Side-chain changes in a minibinder against a Neisseria Arm DNA-binding domain protein

The target was an Arm DNA-binding domain-containing protein from Neisseria, possibly just one domain of it. The site spanned strands rich in lysine and arginine, their neighboring loops, a little helix, and a loop with hydrophobic side chains near the C-terminus.

Target sequence: MKLNDRQIKNAKPAEKPFKLNDGKGLYLYINTSVGKLWRFDFSHNGKRKTLSIGKYPTVSLAEARQTAENARRLLASGQDPNRKSVNGKPLSVIPFGTLPPSGINTVKQD

Starting binder, a helical design of 88 residues: SELFREARKIYEVLKKYMDEEDAEDAANYIVEALIFFYDSIKNAERAADEAFIMFKDMMKRQGLPKVNLEEVKKAMKRYAEALKRARQ

Predicted starting complex, target first:
């Protein structure tokens, strides 16, 4: 079932977190008190994974759909959307070897 | 940095139970959730609680190995406190 803007705007927190599905792995996660988070669930090389797209309304329904579509194109080419920039979104993977976390805005510079 | 060191600790806890790829993916998922909830709620304890709920749901959906949940939550709380300090 595809979402529309009215459903998203009218979605209110409940006692438990819940999801509003847009289809093809794209959904909006609604927590108990704050926030609406776009997520895209996918499979890559036998592993189930989730791409964090961003928060509503900063990321609109149309933008979330475009990001999911771009992620599907990466998957079709054999690439992992979590390991590639998708629609200008910074990479979400922290290389916990020797590099600091990227794109999280949580690291104070020296 | 403090945030990087605390994020690494979350990864290190997860790496005990799963391969490097899964542990990196899960640690990043957790860190993003912690940042989102802390910036929304402005309370480290509550942010860690909400992120932990979201993390447990993701583990089940992805079929990840069972982990020591208390150890993970403790590391998540430390990260949330580091966020509080960094945001001051």
């Amino acid at each position: 079932m595809k979402l529309n803007d009215r459903q998203i705007k009218n979605a209110k927190p409940a006692e438990k977190p819940f999801k509003l599905n847009d289809g093809k792995g794209l959904y909006l996660y609604i927590n108990t008190s704050v926030g609406k988070l776009w997520r895209f669930d996918f499979s890559h090389n036998g592993k189930r994974k989730t791409l964090s797209i961003g928060k509503y309304p900063t990321v609109s329904l149309a933008e979330a759909r475009q990001t999911a579509e771009n992620a599907r194109r990466l998957l079709a080419s054999g690439q992992d959307p979590n390991r590639k920039s998708v629609n200008g979104k910074p990479l979400s993977v922290i290389p916990f070897g020797t590099l600091p976390p990227s794109g999280i805005n949580t690291v104070k510079q020296d | 940095s403090e945030l990087f060191r605390e994020a690494r600790k979350i990864y290190e806890v997860l790496k005990k139970y799963m391969d490097e790829e899964d542990a990196e993916d899960a640690a990043n998922y957790i860190v993003e959730a912690l940042i989102f909830f802390y910036d929304s709620i402005k309370n480290a304890e509550r942010a860690a609680d909400e992120a932990f709920i979201m993390f447990k749901d993701m583990m089940k959906r992805q079929g990840l190995p069972k982990v020591n949940l208390e150890e993970v939550k403790k590391a998540m709380k430390r990260y949330a406190e580091a966020l509080k300090r960094a945001r001051q």

All structures and binding outcomes here were computational predictions, not experimental measurements. Each mutant was built on and compared with the current lead, the best design up to that point.

The first mutant combined F4->Y, E21->A and D25->G in the binder. F4 had grazed target I94, while E21 and D25 formed salt bridges to target K49, and D25 also to target R83. The changes were expected to hurt binding badly, and no reliable pose emerged. Losing both acids was a plausible cause, although glycine may also have weakened the helix.

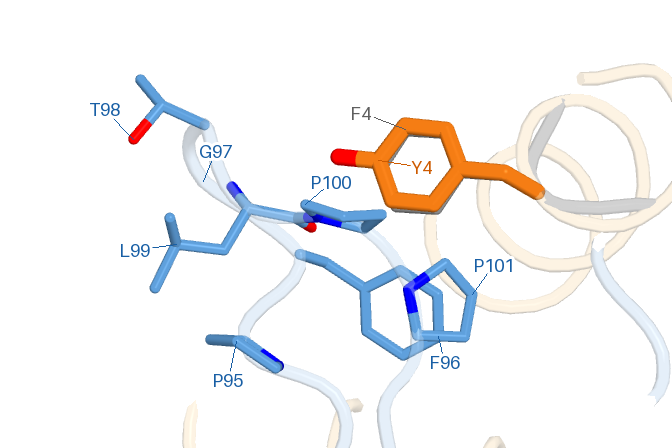
F4->Y laid onto the earlier pose near target F96, L99 and P100, with the old side chain gray, the new one orange and target residues blue. Throughout, dashed lines are the polar contacts of just the one model drawn; the text goes by what most predictions agree on, which may be fewer bonds.

Next came E32->R, E50->L and R61->H. Binder E32 and E50 had hydrogen-bonded to target S52 and T32, respectively, and R61 paired with target D41 while lying against the like-charged target K19. This set was expected to hurt greatly. The binder could not be placed with confidence, perhaps because two hydrogen-bonding acids were gone and a new arginine faced a basic surface.

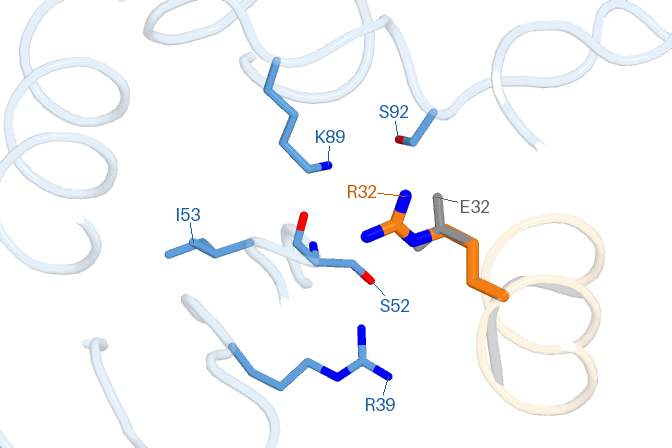
E32->R laid onto the earlier pose near target R39, S52 and K89.

F4->E alone put an acid in place of the ring that brushed target I94. It was expected to make little difference. E4 found no lasting partner, suggesting that the ring had contributed little.

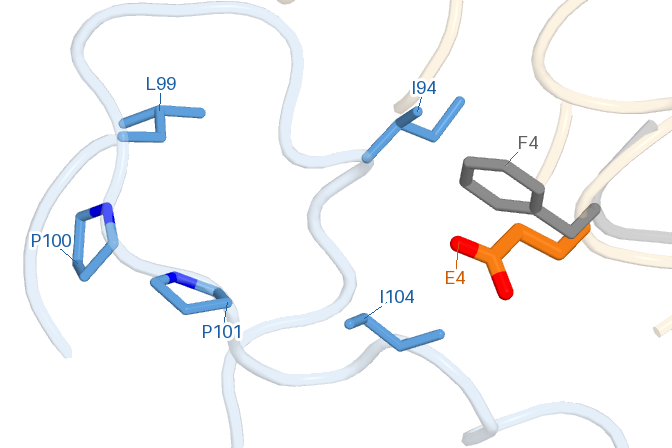
F4->E with target I94, L99 and P100.

E21->W and E24->Q altered two binder acids, the first bridging to target K49, the second bridging to target R83 and touching target F96. The pair was expected to hurt severely and gave no dependable pose. The missing charges or the bulk of tryptophan could have been responsible.

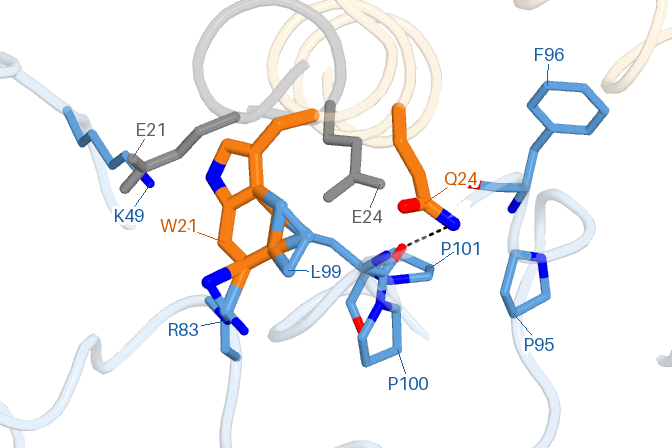
E21->W and E24->Q with target K49, R83 and F96.

Another mutant joined I41->K with R61->G. Binder I41 had rested on target V34, and R61 lay by target K19 and D41. Together they were expected to help, and this mutant became the current lead. K41 hydrogen-bonded to target S33, the G61 backbone bonded to target R48, and binder M54 gained contact with target R39. Relief of repulsion from K19 may have outweighed the lost salt bridge, though this comparison could not separate the two changes.

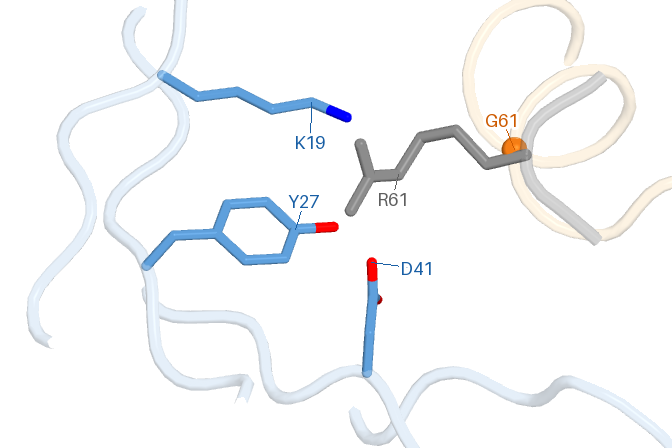
R61->G with target K19, Y27 and D41.

R8->G and M54->Q followed. Binder R8 had leaned on target F96 and bonded to its backbone, while M54 nestled against target Y29, L37 and R39. The changes were expected to hurt a great deal, leaving the pose uncertain. Disturbing two separate patches at once may have been too costly.

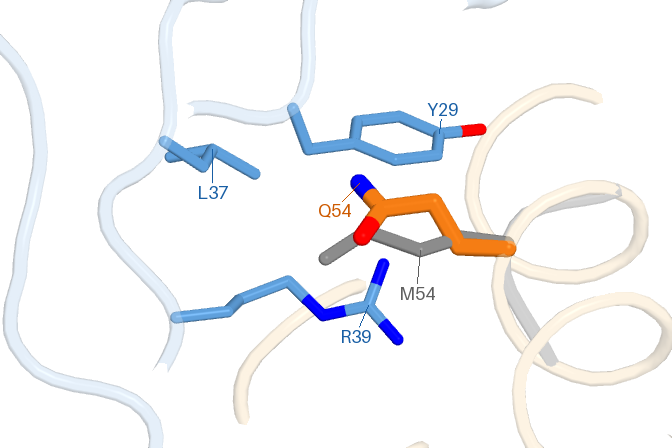
M54->Q laid onto the earlier pose near target Y29, L37 and R39.

In the mutant carrying A27->M and F37->L, the old alanine had sat against target F96 and the old phenylalanine against target N31. Binding was expected to suffer heavily, and no convincing complex formed. Methionine may have crowded F96, or leucine may have fitted poorly beside N31.

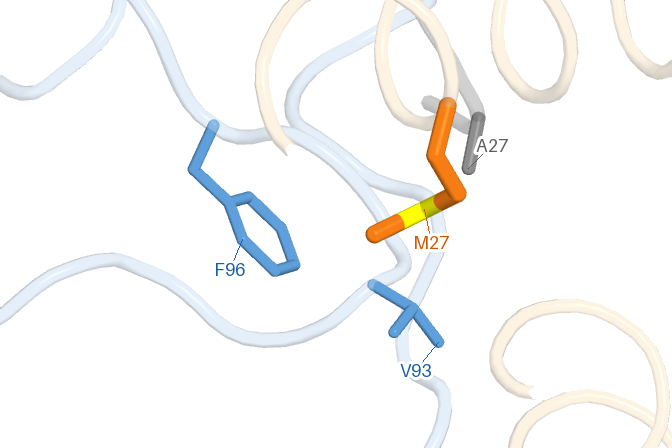
A27->M with target V93 and F96.

Y11->F, M54->E and Q62->H were tried together. Binder Y11 had touched target F96, M54 lay on target Y29, L37 and R39, and Q62 ran along target R48 and K49 while bonding to target T50. The combination was expected to hurt sharply. F11 still met F96, E54 bonded to target Y29 and bridged to R39, and H62 added a bond to the R48 backbone. These reasonable contacts did not explain the result. The cost may have come from a shift in pose, with binder E50 losing target T32 and binder D57 losing target K19.

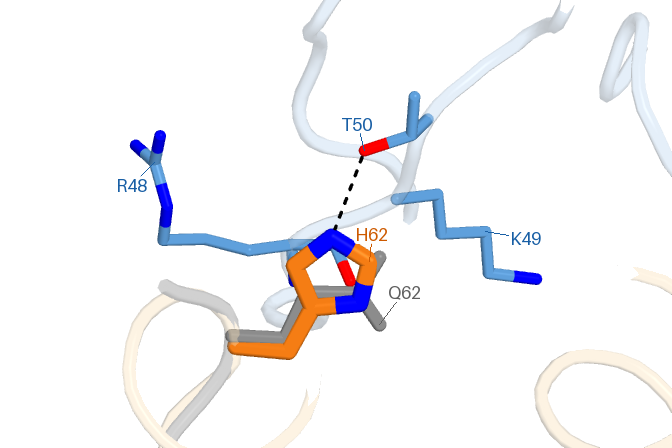
Q62->H with target R48, K49 and T50.

F37->T replaced the ring lying against target N31 with a small, branched side chain. It was expected to hurt. T37 only skimmed target V34, the pose moved, and binder R8 and A27 lost contacts with target F96. Threonine apparently could not maintain an N31 contact that helped position the binder.

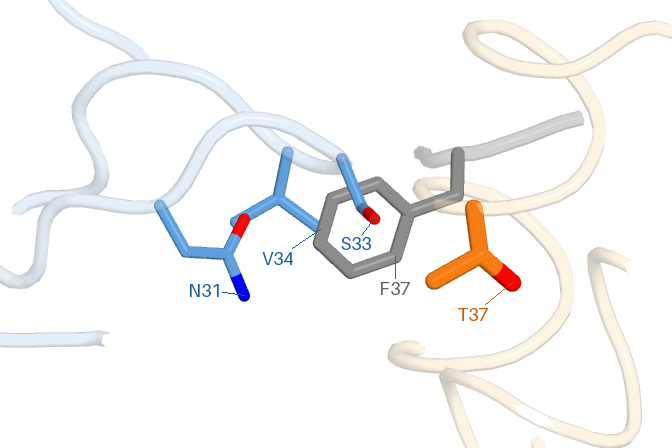
F37->T with target N31, S33 and V34.

F4->L changed a ring that, in the current lead, rested on target I94, L99 and T106. This was expected neither to help nor to hurt, and F4 stayed. Leucine made only glancing contact with I94, again suggesting that packing here mattered little.

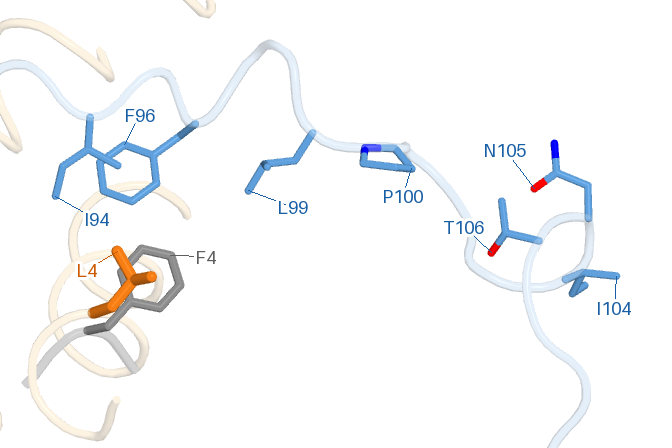
F4->L with target I94, L99 and T106.

The next mutant carried D19->S, Y29->R and E50->K. Binder D19 had paired with target K47, binder Y29 bonded to target R39 and touched target T50, and E50 bonded to target T32. These changes were expected to hurt badly. No trustworthy pose was found, possibly because all three made the binder more positive opposite an already basic site.

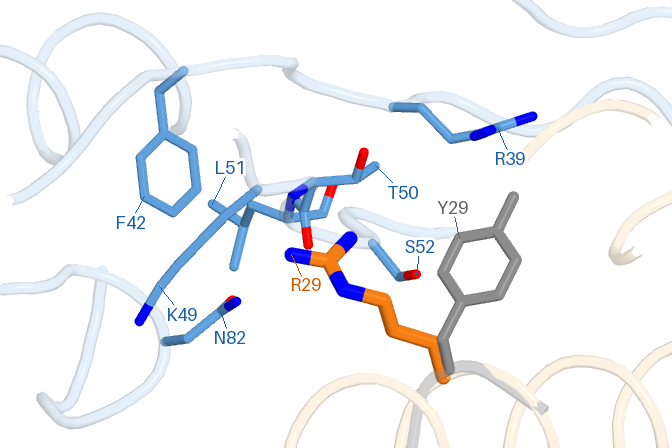
Binder Y29->R laid onto the earlier pose near target R39, K49 and T50.

F36->W came with D57->N. Binder F36 had lain across target G35, L37 and K55, and D57 formed salt bridges to target K19 and R39. The expected harm was large, with no clear placement of the binder. Tryptophan may have been too big, or the neutral amide a poor substitute for the acid.

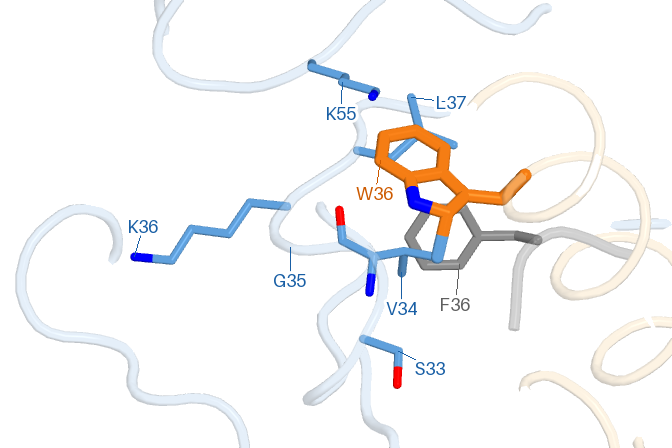
F36->W with target G35, L37 and K55.

Y29->F removed the hydroxyl from a binder residue that bonded to target R39 and pressed against both R39 and target T50. Predicted binding was essentially unchanged, and the tyrosine stayed. F29 still lay against R39, so the hydrogen bond seemed dispensable.

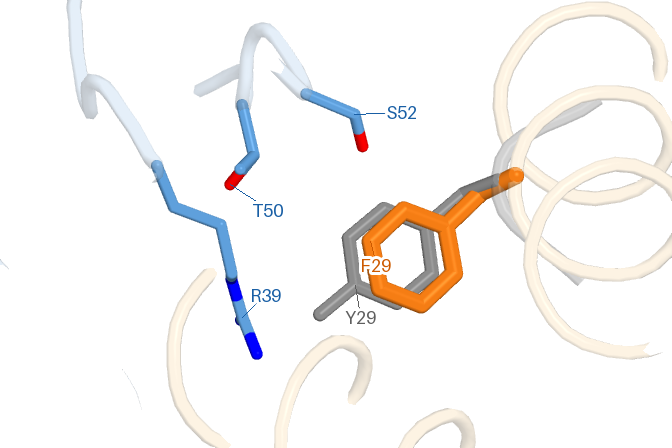
Binder Y29->F with target R39, T50 and S52.

Q62->N shortened by one methylene the amide that touched target R48 and K49 and bonded to target T50. This was expected to help greatly, and the mutant became the current lead. N62 kept the same partners, while binder G61 lost its backbone bond to R48, so the contacts did not account for the gain. One possibility was that a shorter side chain gave up less freedom on binding.

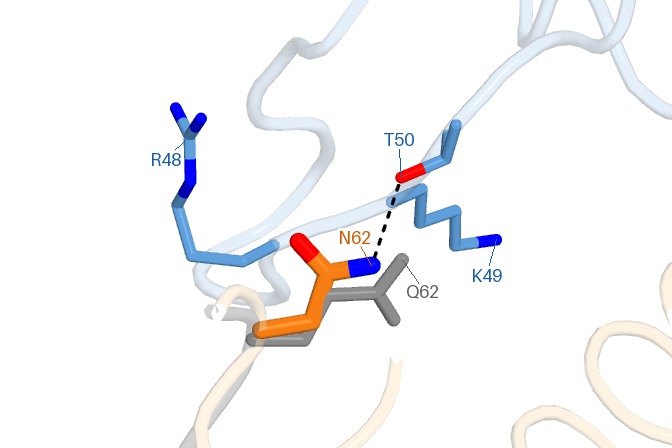
Q62->N with target R48, K49 and T50.

Y11->K, E21->S and D25->A replaced a ring on target F96 and two acids that bridged to target K49, with D25 also reaching target R83. Both acids lay near the like-charged target D80. The trio was expected to hurt severely and produced no reliable pose. Any relief from D80 was probably outweighed by lost salt bridges, lost aromatic packing, or both.

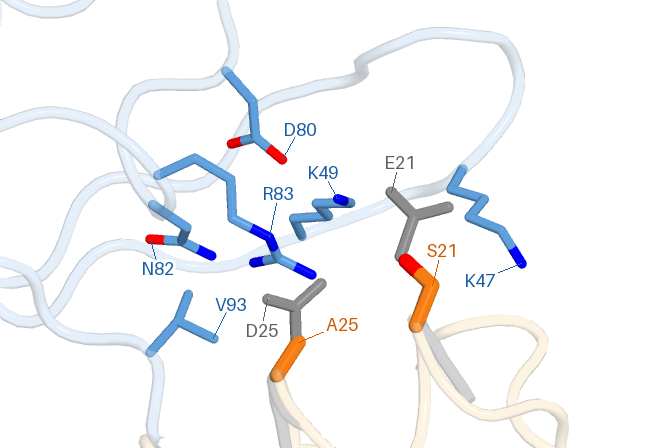
E21->S and D25->A laid onto the earlier pose near target K49, D80 and R83.

F36->Y, F37->N and M54->E changed three binder residues that all touched target L37. F37 also met target N31, and M54 met target Y29 and R39. The set was expected to help, and all three changes entered the current lead. Y36 lay across target G35, L37 and K55, and N37 hydrogen-bonded to N31. E54 kept contact with target Y29, bonded to N31 and bridged to R39. Binder E50 also gained contacts with target N31 and T32, although D57 lost its bridge to target K19. Matched polar partners seemed to suit this patch, but no single change could take the credit, and M54->E had earlier appeared in a mutant that fared far worse.

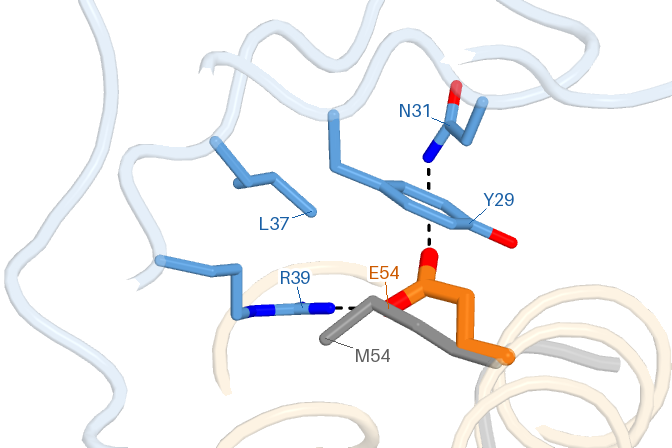
M54->E with target Y29, N31, L37 and R39.

K41->I restored the starting residue in place of the lysine bonded to target S33. No appreciable effect on binding was expected, so K41 stayed. Isoleucine hardly reached S33, implying that the bond added little. This pointed to R61->G as the likelier source of the earlier paired gain, although the surrounding design had since changed.

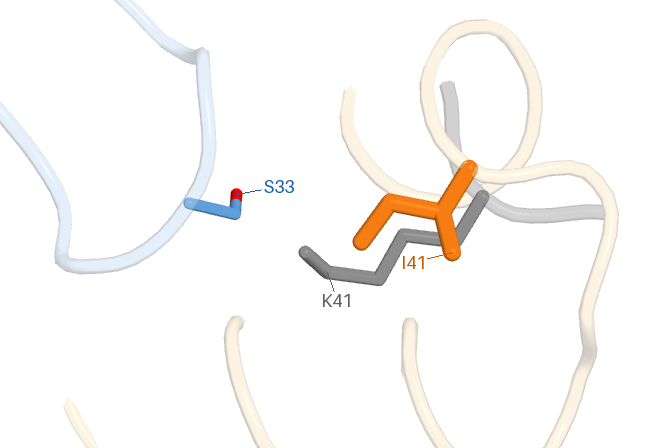
K41->I with target S33.

The best design overall carried F36->Y, F37->N, I41->K, M54->E, R61->G and Q62->N. It had a confidently modelled interface and was predicted to bind far better than the start.

Final sequence: SELFREARKIYEVLKKYMDEEDAEDAANYIVEALIYNYDSKKNAERAADEAFIEFKDMMKGNGLPKVNLEEVKKAMKRYAEALKRARQ

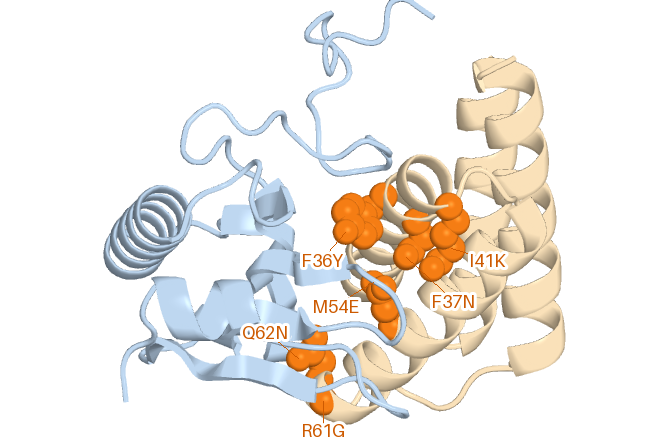
The whole final complex, with the target pale blue, the binder pale orange and side chains that differ from the start as orange spheres.

The predictions favored a binder that met this basic target with acids: D19, E21, D22, E24 and D25 faced target K47, K49 and R83. Alongside them, binder Y11, N28 and V31 held the target loop from S92 to F96, though none was changed alone. The clearest single preference was for a short amide at binder position 62, beside target R48, K49 and T50, and glycine probably suited position 61 better than arginine. Around target N31, L37 and R39, the favored combination was binder tyrosine at 36, asparagine at 37 and glutamate at 54, with E50 bonding to target T32. Binder positions 4 and 41 were tolerant, and position 29 accepted either tyrosine or phenylalanine.

The predictions disfavored threonine at binder position 37. They also argued against stripping the acidic cluster, adding positive charge opposite the target's basic residues, and adding bulk at binder positions 21, 27 or 36, although those warnings rested on mutants with several changes at once.